A binder for this site on the response regulator transcription factor from Phycisphaerales bacterium faced a mixed chemical problem. The surface combines helices rich in aliphatic side chains with polar loops and several charged groups, so covering its nonpolar parts means also accommodating neighbours that are costly to strip of water.

Target sequence: MSITHSQRGDSQKMGDQVPSSRIRVVLIDDHQIVSEALGAVLDSTGDIEVVARVSHPDNIVSEIVEHEPDVAICDMEMPGGDPLDRISEALPQSPNTRVIVLTAFPTDMHITRSVQIGLNGFLTKNEPIEAVVDGIRAVHAGHVIYSDEVRERMAPDNHGATHSELKVLTLTPRELSVVRLVALGMTTTQIAESIHRSPKTIDNQISSALTKTRSSNRVELSRWAIREGLVRP

Starting minibinder, 84 residues: SEFDERAAIEFLYEAMERLEDVPASRFRDNEELDDFLRDQVRELAEETGAEVFDFFDFEDEDNEELNYFLLALRIRFRYFYGRR

A model of the two together, with the target as the first chain:
């Protein structure tokens, strides 16, 4: 474009290792000791730089917008709300930011939501730390990454392609409400009365939820709901 | 008592020093390593009288502060000592 004083070194830059833009990362995790351990590893790589650490969901949007990181690493176990809601609010305002979820306890609902939002990776904290480092590089290069544990919970034909090729099993808000009541032991008639719908409608919602959660019956659906944290025993 | 992040981070560096001669290749899974790290951290805290005893309950498998400390220690141990 314009020729400036700084362009005088173009041929020298061609022969030198440009101090490249390091991959700029924001860490979103309310456990500072973990965030600092991860940050120390990332900073030691030479090609990754942690530009901010965010410990509260209320600061997610402002920190992503201010820093415009290349990659955000987002923990799911934060008090004060679902951090994916704040991520989905931030991404239109920082459209080049790519997001990896890093969580100790992956659930089908978190995985589904991350695909709906268009996030770029989903890893577990049980992965070797090198997988997180390599994941940041891969996501920055345009790939979508999932740990093996996460991949096992997805459609059988996921092959590490873009997230648009993944099948995502999404319960509607109504299906979710019905599943919670099933898991609490309510009959179809009781659920129908509780939410003011016909028993036939409730049966249809249960059938759809069985398909989407890959559950063979109401018992398995209830076990799924407990595993996903929708109800407590 | 209030969790003291600064004290915990200083103790983390002491734990790393204690582990300097432990071969990272000795451990094939995180469960085995975490058990070992828990024992080492307890021994170090007892030997030094560290203030982390105010936050860490080594008899409680669900002690949140200790579990996050051990995760951070595992991350550093695997990365900085496992590459040797």
């Amino acid at each position: 474009m314009s020729i400036t004083h700084s362009q005088r070194g173009d041929s020298q830059k061609m022969g030198d290792q440009v101090p490249s833009s390091r991959i700029r990362v924001v860490l979103i995790d309310d456990h500072q000791i973990v965030s600092e351990a991860l940050g120390a590893v990332l900073d030691s790589t030479g090609d990754i730089e942690v530009v901010a650490r965010v410990s509260h969901p209320d600061n997610i949007v402002s920190e992503i917008v201010e820093h415009e990181p290349d990659v955000a690493i987002c923990d799911m176990e934060m008090p004060g709300g679902d951090p994916l809601d704040r991520i989905s609010e931030a991404l239109p305002q920082s459209p080049n930011t790519r997001v990896i979820v890093l969580t100790a306890f992956p659930t089908d609902m978190h995985i589904t939501r991350s695909v709906q939002i268009g996030l770029n990776g989903f890893l577990t904290k049980n992965e070797p730390i090198e997988a997180v480092v390599d994941g940041i590089r891969a996501v920055h290069a345009g790939h979508v990454i999932y740990s093996d544990e996460v991949r096992e919970r997805m459609a059988p034909d996921n092959h590490g392609a873009t997230h648009s090729e993944l099948k995502v099993l999404t319960l509607t808000p109504r299906e979710l409400s019905v599943v919670r009541l099933v898991a609490l032991g309510m009959t179809t008639t009781q659920i129908a009365e509780s939410i003011h719908r016909s028993p036939k409608t409730i049966d249809n919602q249960i059938s759809s939820a069985l398909t989407k959660t890959r559950s063979s019956n109401r018992v398995e659906l209830s076990r799924w709901a407990i595993r996903e944290g929708l109800v407590r025993p | 008592s209030e969790f003291d992040e600064r004290a915990a981070i200083e103790f983390l560096y002491e734990a790393m020093e204690r582990l300097e001669d432990v071969p990272a290749s000795r451990f094939r899974d995180n469960e085995e390593l975490d058990d070992f790290l828990r024992d080492q951290v307890r021994e170090l805290a007892e030997e030094t009288g560290a203030e982390v005893f105010d936050f860490f309950d080594f008899e409680d498998e669900d002690n949140e502060e200790l579990n996050y400390f051990l995760l951070a220690l595992r991350i550093r141990f695997r990365y900085f000592y496992g590459r040797r």

All structures and binding changes described here were predicted by computation, not observed in experiments. Each round applied one or more swaps to the parent sequence, meaning the best design up to that point.

## Round 1: R74G

The complex with the binder bearing R74G was predicted to be looser than with the starting design. Binder Arg74, in helix 4, had only grazed target Lys125 and Asn126, yet the glycine variant could not be placed reliably on the target. Such faint contacts explain little, and glycine's flexibility may instead have destabilized the helix. Arg74 stayed.

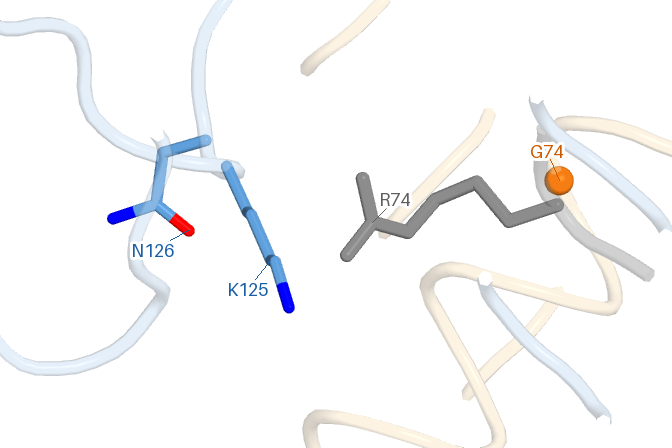
R74G beside target Lys125 and Asn126, with the old side chain gray, the new residue orange and target residues blue. These views use one predicted model apiece and draw its polar contacts as dashes; the text counts only contacts that most of the models share.

## Round 2: I75W

Here I75W was examined, and predicted binding was greatly enhanced. Binder Ile75, also in helix 4, had rested on target Ala37 and Ile129. Tryptophan kept Ile129 and exchanged Ala37 for Val34, Leu38 and Lys125, while binder Leu71 lost its contact with Val34. The broad indole ring probably filled the space between the target's aliphatic residues and the hydrocarbon stem of its lysine better than isoleucine could. I75W was carried forward.

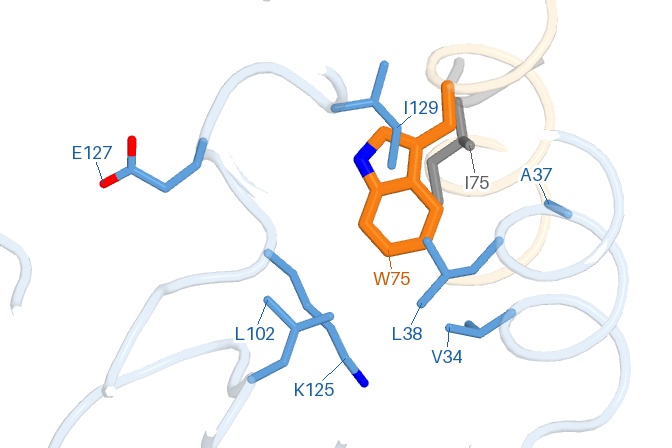
I75W among target Val34, Ala37, Leu38, Leu102, Lys125 and Ile129.

## Round 3: Y79D

Applied to the new parent sequence, Y79D disfavored modelled binding. Binder Tyr79, a helical turn beyond Trp75, had lain against target Val41, Ile129 and Glu130. Aspartate retained Val41 and hydrogen-bonded to target Ser44. Binder Arg76 gained target Ala40, but binder Phe80 left Val41 and Ser44. A short, charged side chain apparently could not replace the ring's packing, and the swap was dropped.

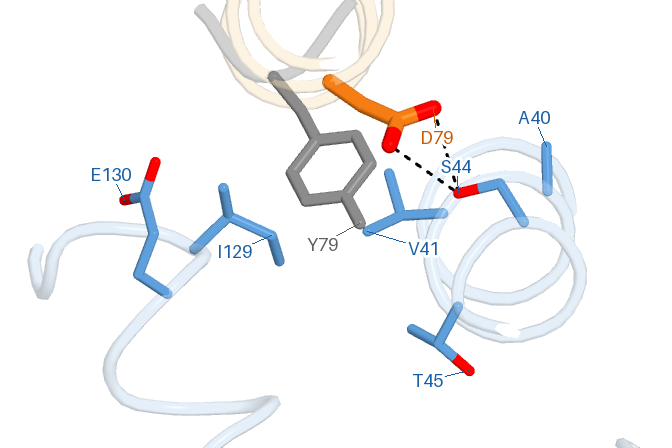
Y79D with target Val41, Ser44, Ile129 and Glu130.

## Round 4: F55Q+Y68A

With F55Q+Y68A, the complex was computed to be tighter than with the parent sequence. Binder position 55, in helix 3, had no persistent target contact before or after. In helix 4, binder Tyr68 had touched target His31 and Val34, whereas alanine touched only His31. Binder Leu71 regained Val34, and Trp75 reached target Leu102. Removing the tyrosine ring may have let the helix settle more favorably, but neither swap was tested alone, so neither can take the credit. Both were carried forward.

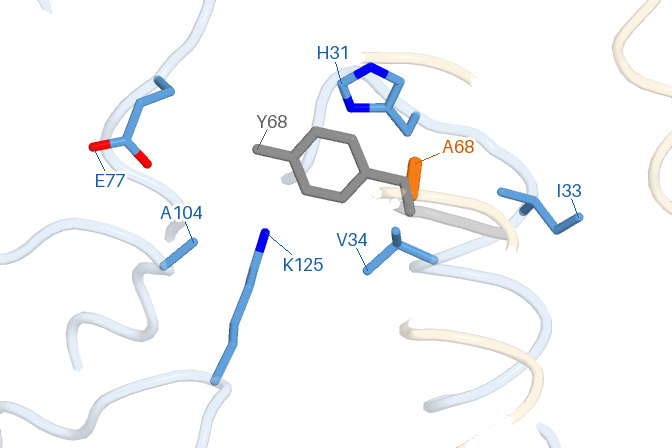
Y68A near target His31, Ile33 and Val34.

## Round 5: Y79R

This round examined Y79R, which diminished predicted binding. Like the binder's tyrosine, arginine contacted target Val41, and it added a hydrogen bond to Ser44 and a salt bridge with Glu130. It lost Ile129, however. Polar partners must compete with water, so these bonds probably returned less than the aromatic packing had provided. Tyr79 was kept.

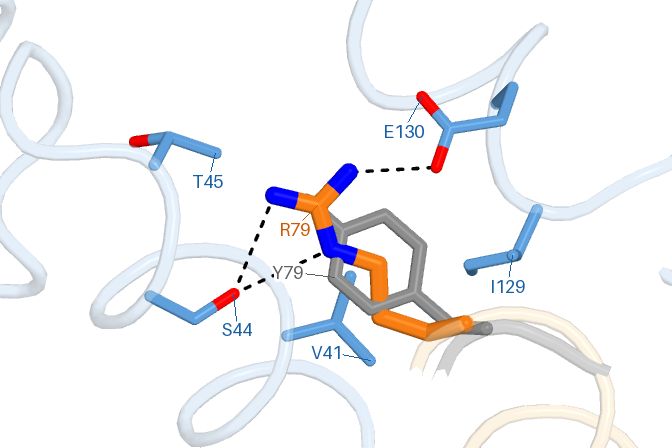
Y79R with target Val41, Ser44, Ile129 and Glu130.

## Round 6: W75M+Y79N

Applied together, W75M+Y79N disfavored computed binding. Binder Met75 kept target Leu38 and Ile129 and picked up Ala37, but lacked tryptophan's reach to Val34, Leu102 and Lys125. Binder Asn79 held only target Val41. Although binder Arg76 gained target Ala40, Phe80 came away from Ala40, Val41 and Ser44. Losing both rings probably thinned the nonpolar interface, though their shares could not be separated. Neither swap was kept.

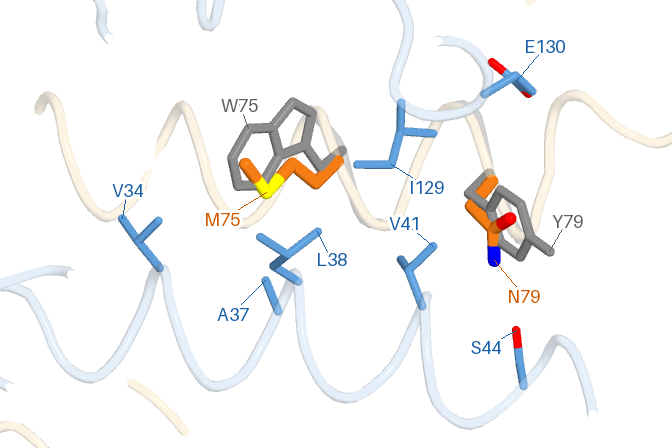
W75M+Y79N facing target Val34, Ala37, Leu38, Val41, Ile129 and Glu130.

## Round 7: L71I

The complex bearing L71I was expected to be about as tight as with the parent sequence. Binder Leu71, in helix 4, had touched target Val34 and Lys125, and isoleucine kept only Lys125. Elsewhere, binder Glu5 gained target His31, and binder Tyr79 traded packing against Glu130 for a hydrogen bond to Ser44. An aliphatic residue of the same size seemed sufficient, but offered no reason to replace Leu71.

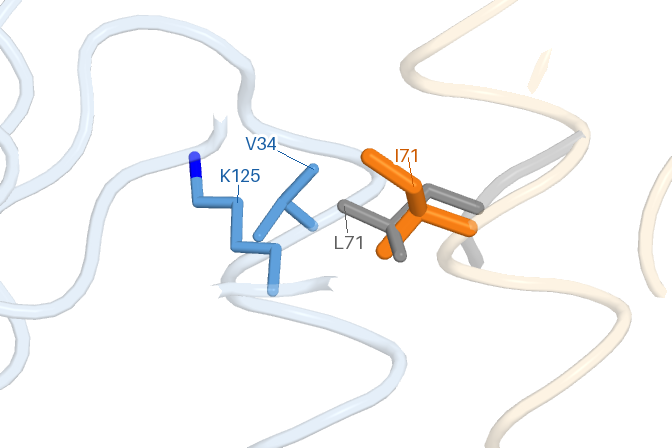
L71I beside target Val34 and Lys125.

## Round 8: L71F

Here L71F was examined, and modelled binding was greatly diminished. The binder's new ring contacted target Ala104 instead of Val34 and Lys125. Binder Trp75 lost target Leu38, and binder Phe80 lost Ala40 and Ser44. New hydrogen bonds, from Trp75 to the target's Lys125 backbone and from Tyr79 to its Ser44, did not compensate. Since isoleucine had been tolerated, the ring was probably too bulky and disturbed packing along the helix. Leu71 stayed.

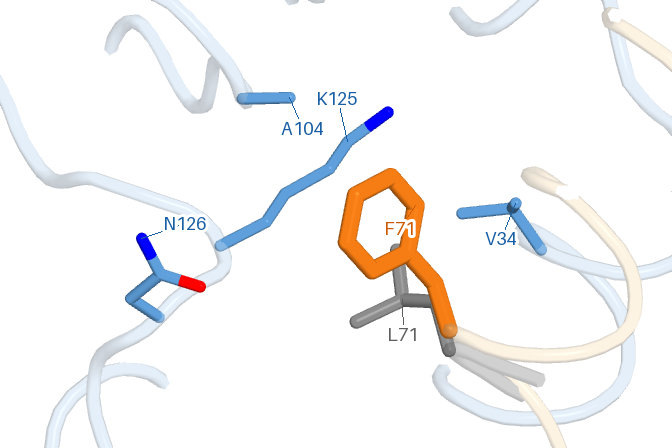
L71F with target Val34, Ala104, Lys125 and Asn126.

## Round 9: R74I

Applied to the parent sequence, R74I was predicted to be binding-neutral. Binder Arg74 by then formed a hydrogen bond to target Asn126. Isoleucine made no lasting target contact, and binder Asn30, in helix 2, lost its bond to the Asn126 backbone. These polar links therefore seemed dispensable, which supported the idea that glycine's earlier penalty arose in the binder's backbone. The swap was not adopted.

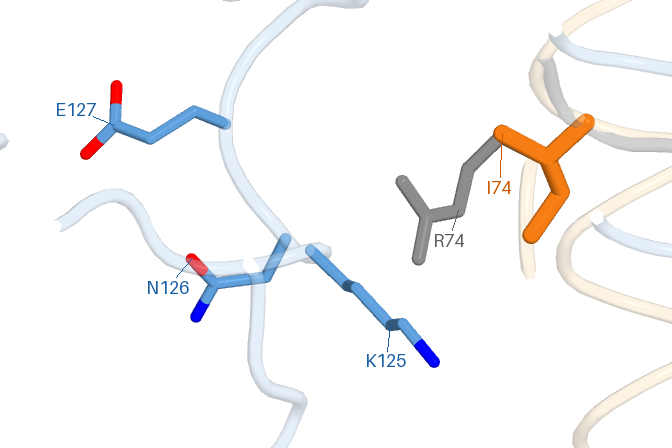
R74I near target Lys125, Asn126 and Glu127.

## Round 10: A68I

The computed complex with A68I was about as tight as with the parent sequence. Binder Ala68 had touched only target His31, and isoleucine added Ile33 and Val34. Binder Glu5 also gained His31, but Leu71 lost Val34. The larger side chain may have redistributed packing between neighbours without improving it overall. Ala68 remained.

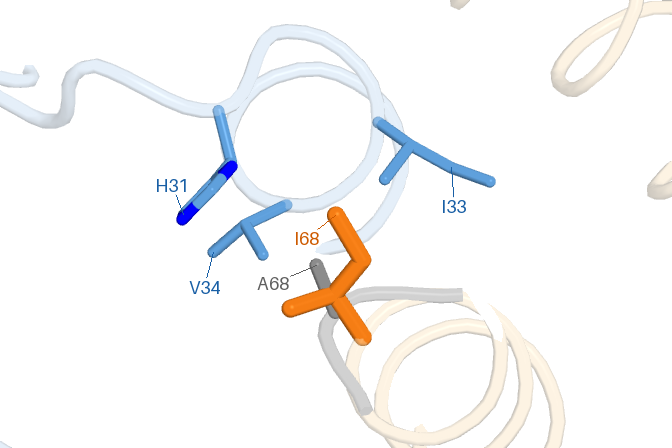
A68I against target His31, Ile33 and Val34.

## Round 11: F69M

This round examined F69M, which diminished expected binding. Both side chains at this helix 4 position contacted target Ile33, and most of the changes appeared in binder helix 1. There Glu5 lost a hydrogen bond to the Ile33 backbone, Leu12 left Ile33, and Ile9 left target Glu36. Binder Tyr13 gained Glu36 and Ala68 gained Ile33. The rigid phenyl ring may have positioned helix 1 better than flexible methionine did. Phe69 was kept.

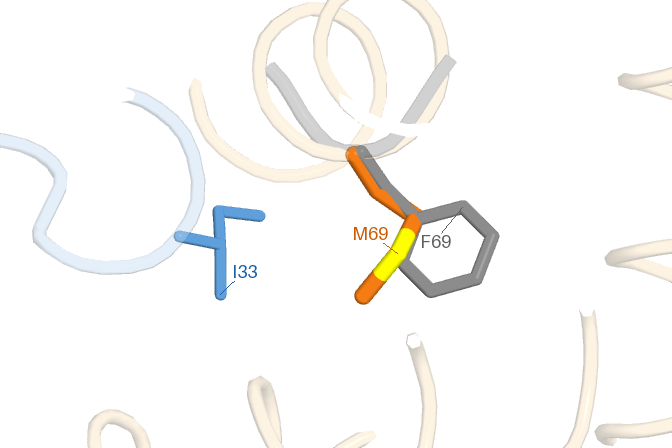
F69M beside target Ile33.

## Round 12: Y13F

Applied to the parent sequence, Y13F was neutral for modelled binding. Binder Tyr13, in helix 1, had only brushed target Glu36, and phenylalanine made no consistent contact. The hydroxyl apparently contributed little at this edge of the interface, and the parent sequence was unchanged.

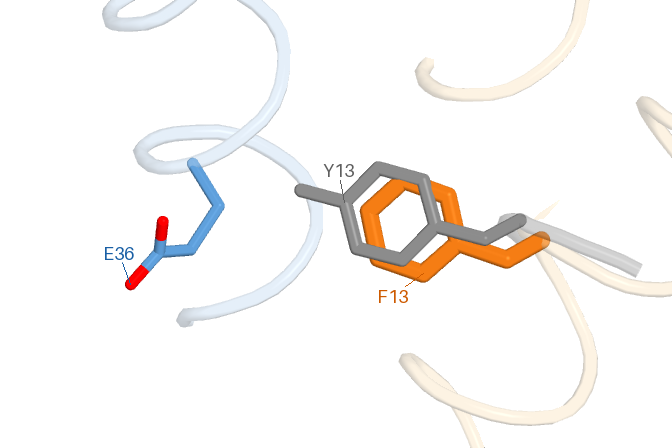
Y13F near target Glu36.

## Round 13: A72K

The complex with the binder bearing A72K was predicted to be far looser than with the parent sequence. Binder Ala72, in helix 4, had sat directly against target Ile33, and with lysine no dependable bound arrangement emerged. A space suited to a methyl group probably could neither hold the long side chain nor solvate its charge. Ala72 stayed.

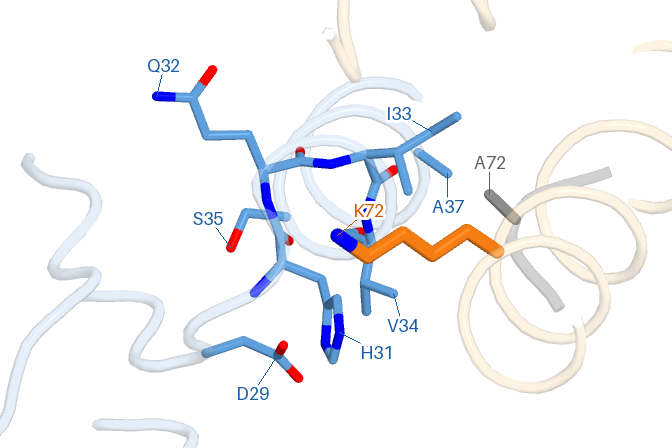
A72K laid onto the parent sequence's pose, near target His31, Gln32, Ile33, Val34 and Ala37.

## Round 14: A68G

Here A68G was examined, and computed binding was sharply diminished. Binder Ala68's contact with target His31 disappeared, and glycine only skimmed Ile33 and Val34. Alanine and isoleucine had performed alike, so exact size seemed to matter less than having a side chain at all. Glycine probably both removed packing and loosened helix 4. The swap was dropped.

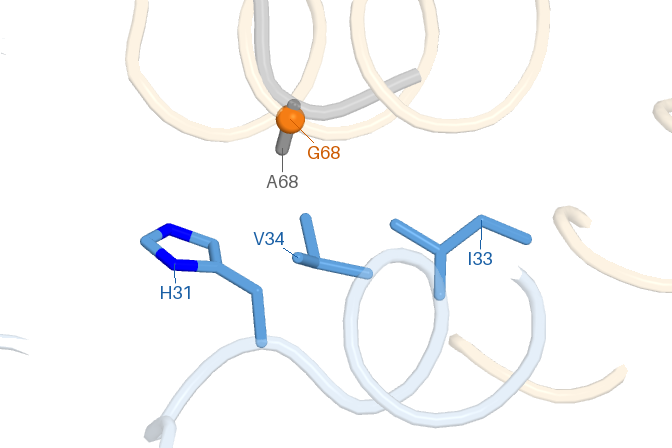
A68G with target His31, Ile33 and Val34.

## Round 15: W75K

Applied to the parent sequence, W75K strongly disfavored predicted binding. Binder Trp75 had nestled among target Val34, Leu38, Leu102, Lys125 and Ile129, whereas the lysine variant's placement was uncertain. In the same pose, lysine would have put a positive charge in a largely nonpolar pocket beside another lysine, which plausibly compounded the loss of the ring. Trp75 was retained.

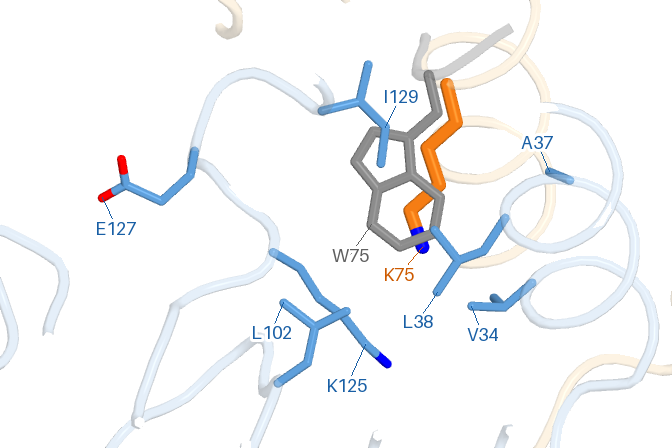
W75K laid onto the parent sequence's pose, among target Val34, Leu38, Leu102, Lys125 and Ile129.

## Round 16: R76L

With R76L, the complex was modelled as tighter than with the parent sequence. Both residues at this helix 4 position lay against target Ala37. Binder Tyr13 gained target Glu36, while binder Leu71 lost Val34 and Phe80 lost Ala40. These contacts alone did not explain the improvement. Leucine may have covered the target's alanine without the cost of partly burying a charge. R76L was carried forward.

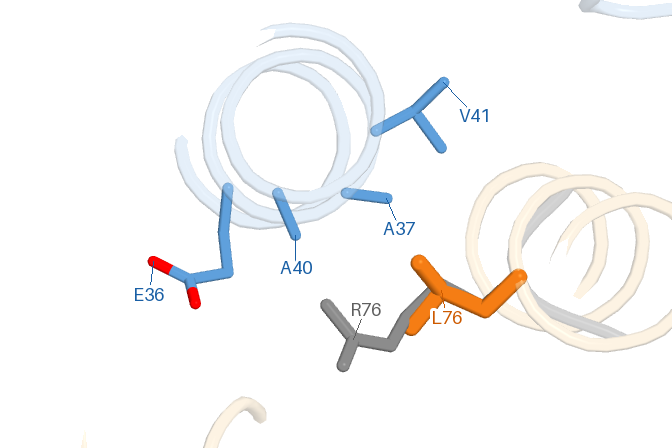
R76L facing target Glu36, Ala37, Ala40 and Val41.

## Round 17: A8W

This round examined A8W, which diminished predicted binding. Binder Ala8, in helix 1, had made only glancing contact with target Ile33, and tryptophan did no more. The contacts offered no explanation, though the large ring may have crowded the binder's own fold. Ala8 stayed.

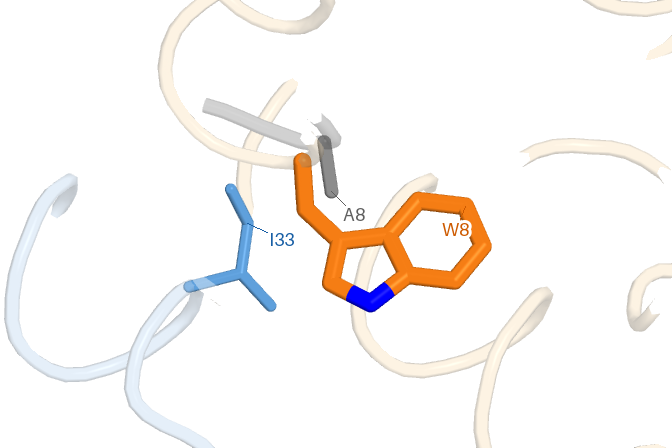
A8W near target Ile33.

## The resulting design

The best design came from round 16 and carried F55Q+Y68A+I75W+R76L. It was predicted to bind far better than the start, with a confidently modelled interface.

Final sequence: SEFDERAAIEFLYEAMERLEDVPASRFRDNEELDDFLRDQVRELAEETGAEVFDQFDFEDEDNEELNAFLLALRWLFRYFYGRR

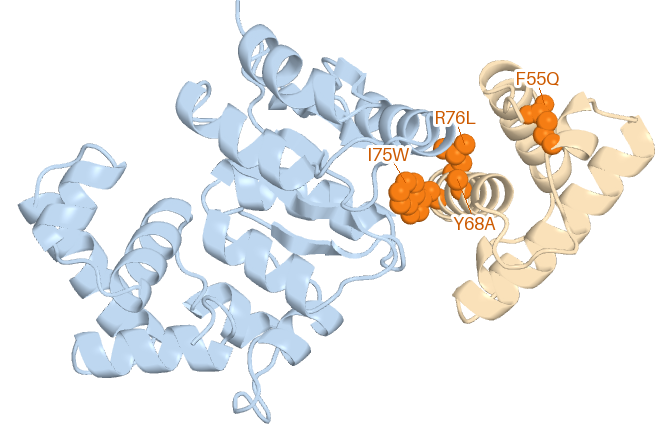
The whole final complex, with the target pale blue, the binder pale orange and side chains that differ from the start as orange spheres.

## What this target wants

The predictions favored a largely nonpolar face on binder helix 4, with size matched to each position. Tryptophan suited position 75, reaching target Val34, Leu102, Lys125 and Ile129, and tyrosine suited 79, across Val41, Ile129 and Glu130. Leucine was preferred to arginine at 76, over target Ala37, while 71 accepted leucine or isoleucine. Around target Ile33, the favored binder residues were phenylalanine at 69 and a small alanine at 72, with alanine or isoleucine at 68 beside target His31. Binder Glu5, Ile9, Leu12, Asn30 and Phe80 also made contacts, but were never varied.

The predictions argued against glycine at binder positions 68 and 74, lysine at 72 and 75, methionine at 69, and bulky rings at 8 and 71. They also disfavored exchanging the ring at 79 for a charged side chain, even when that brought a new hydrogen bond or salt bridge.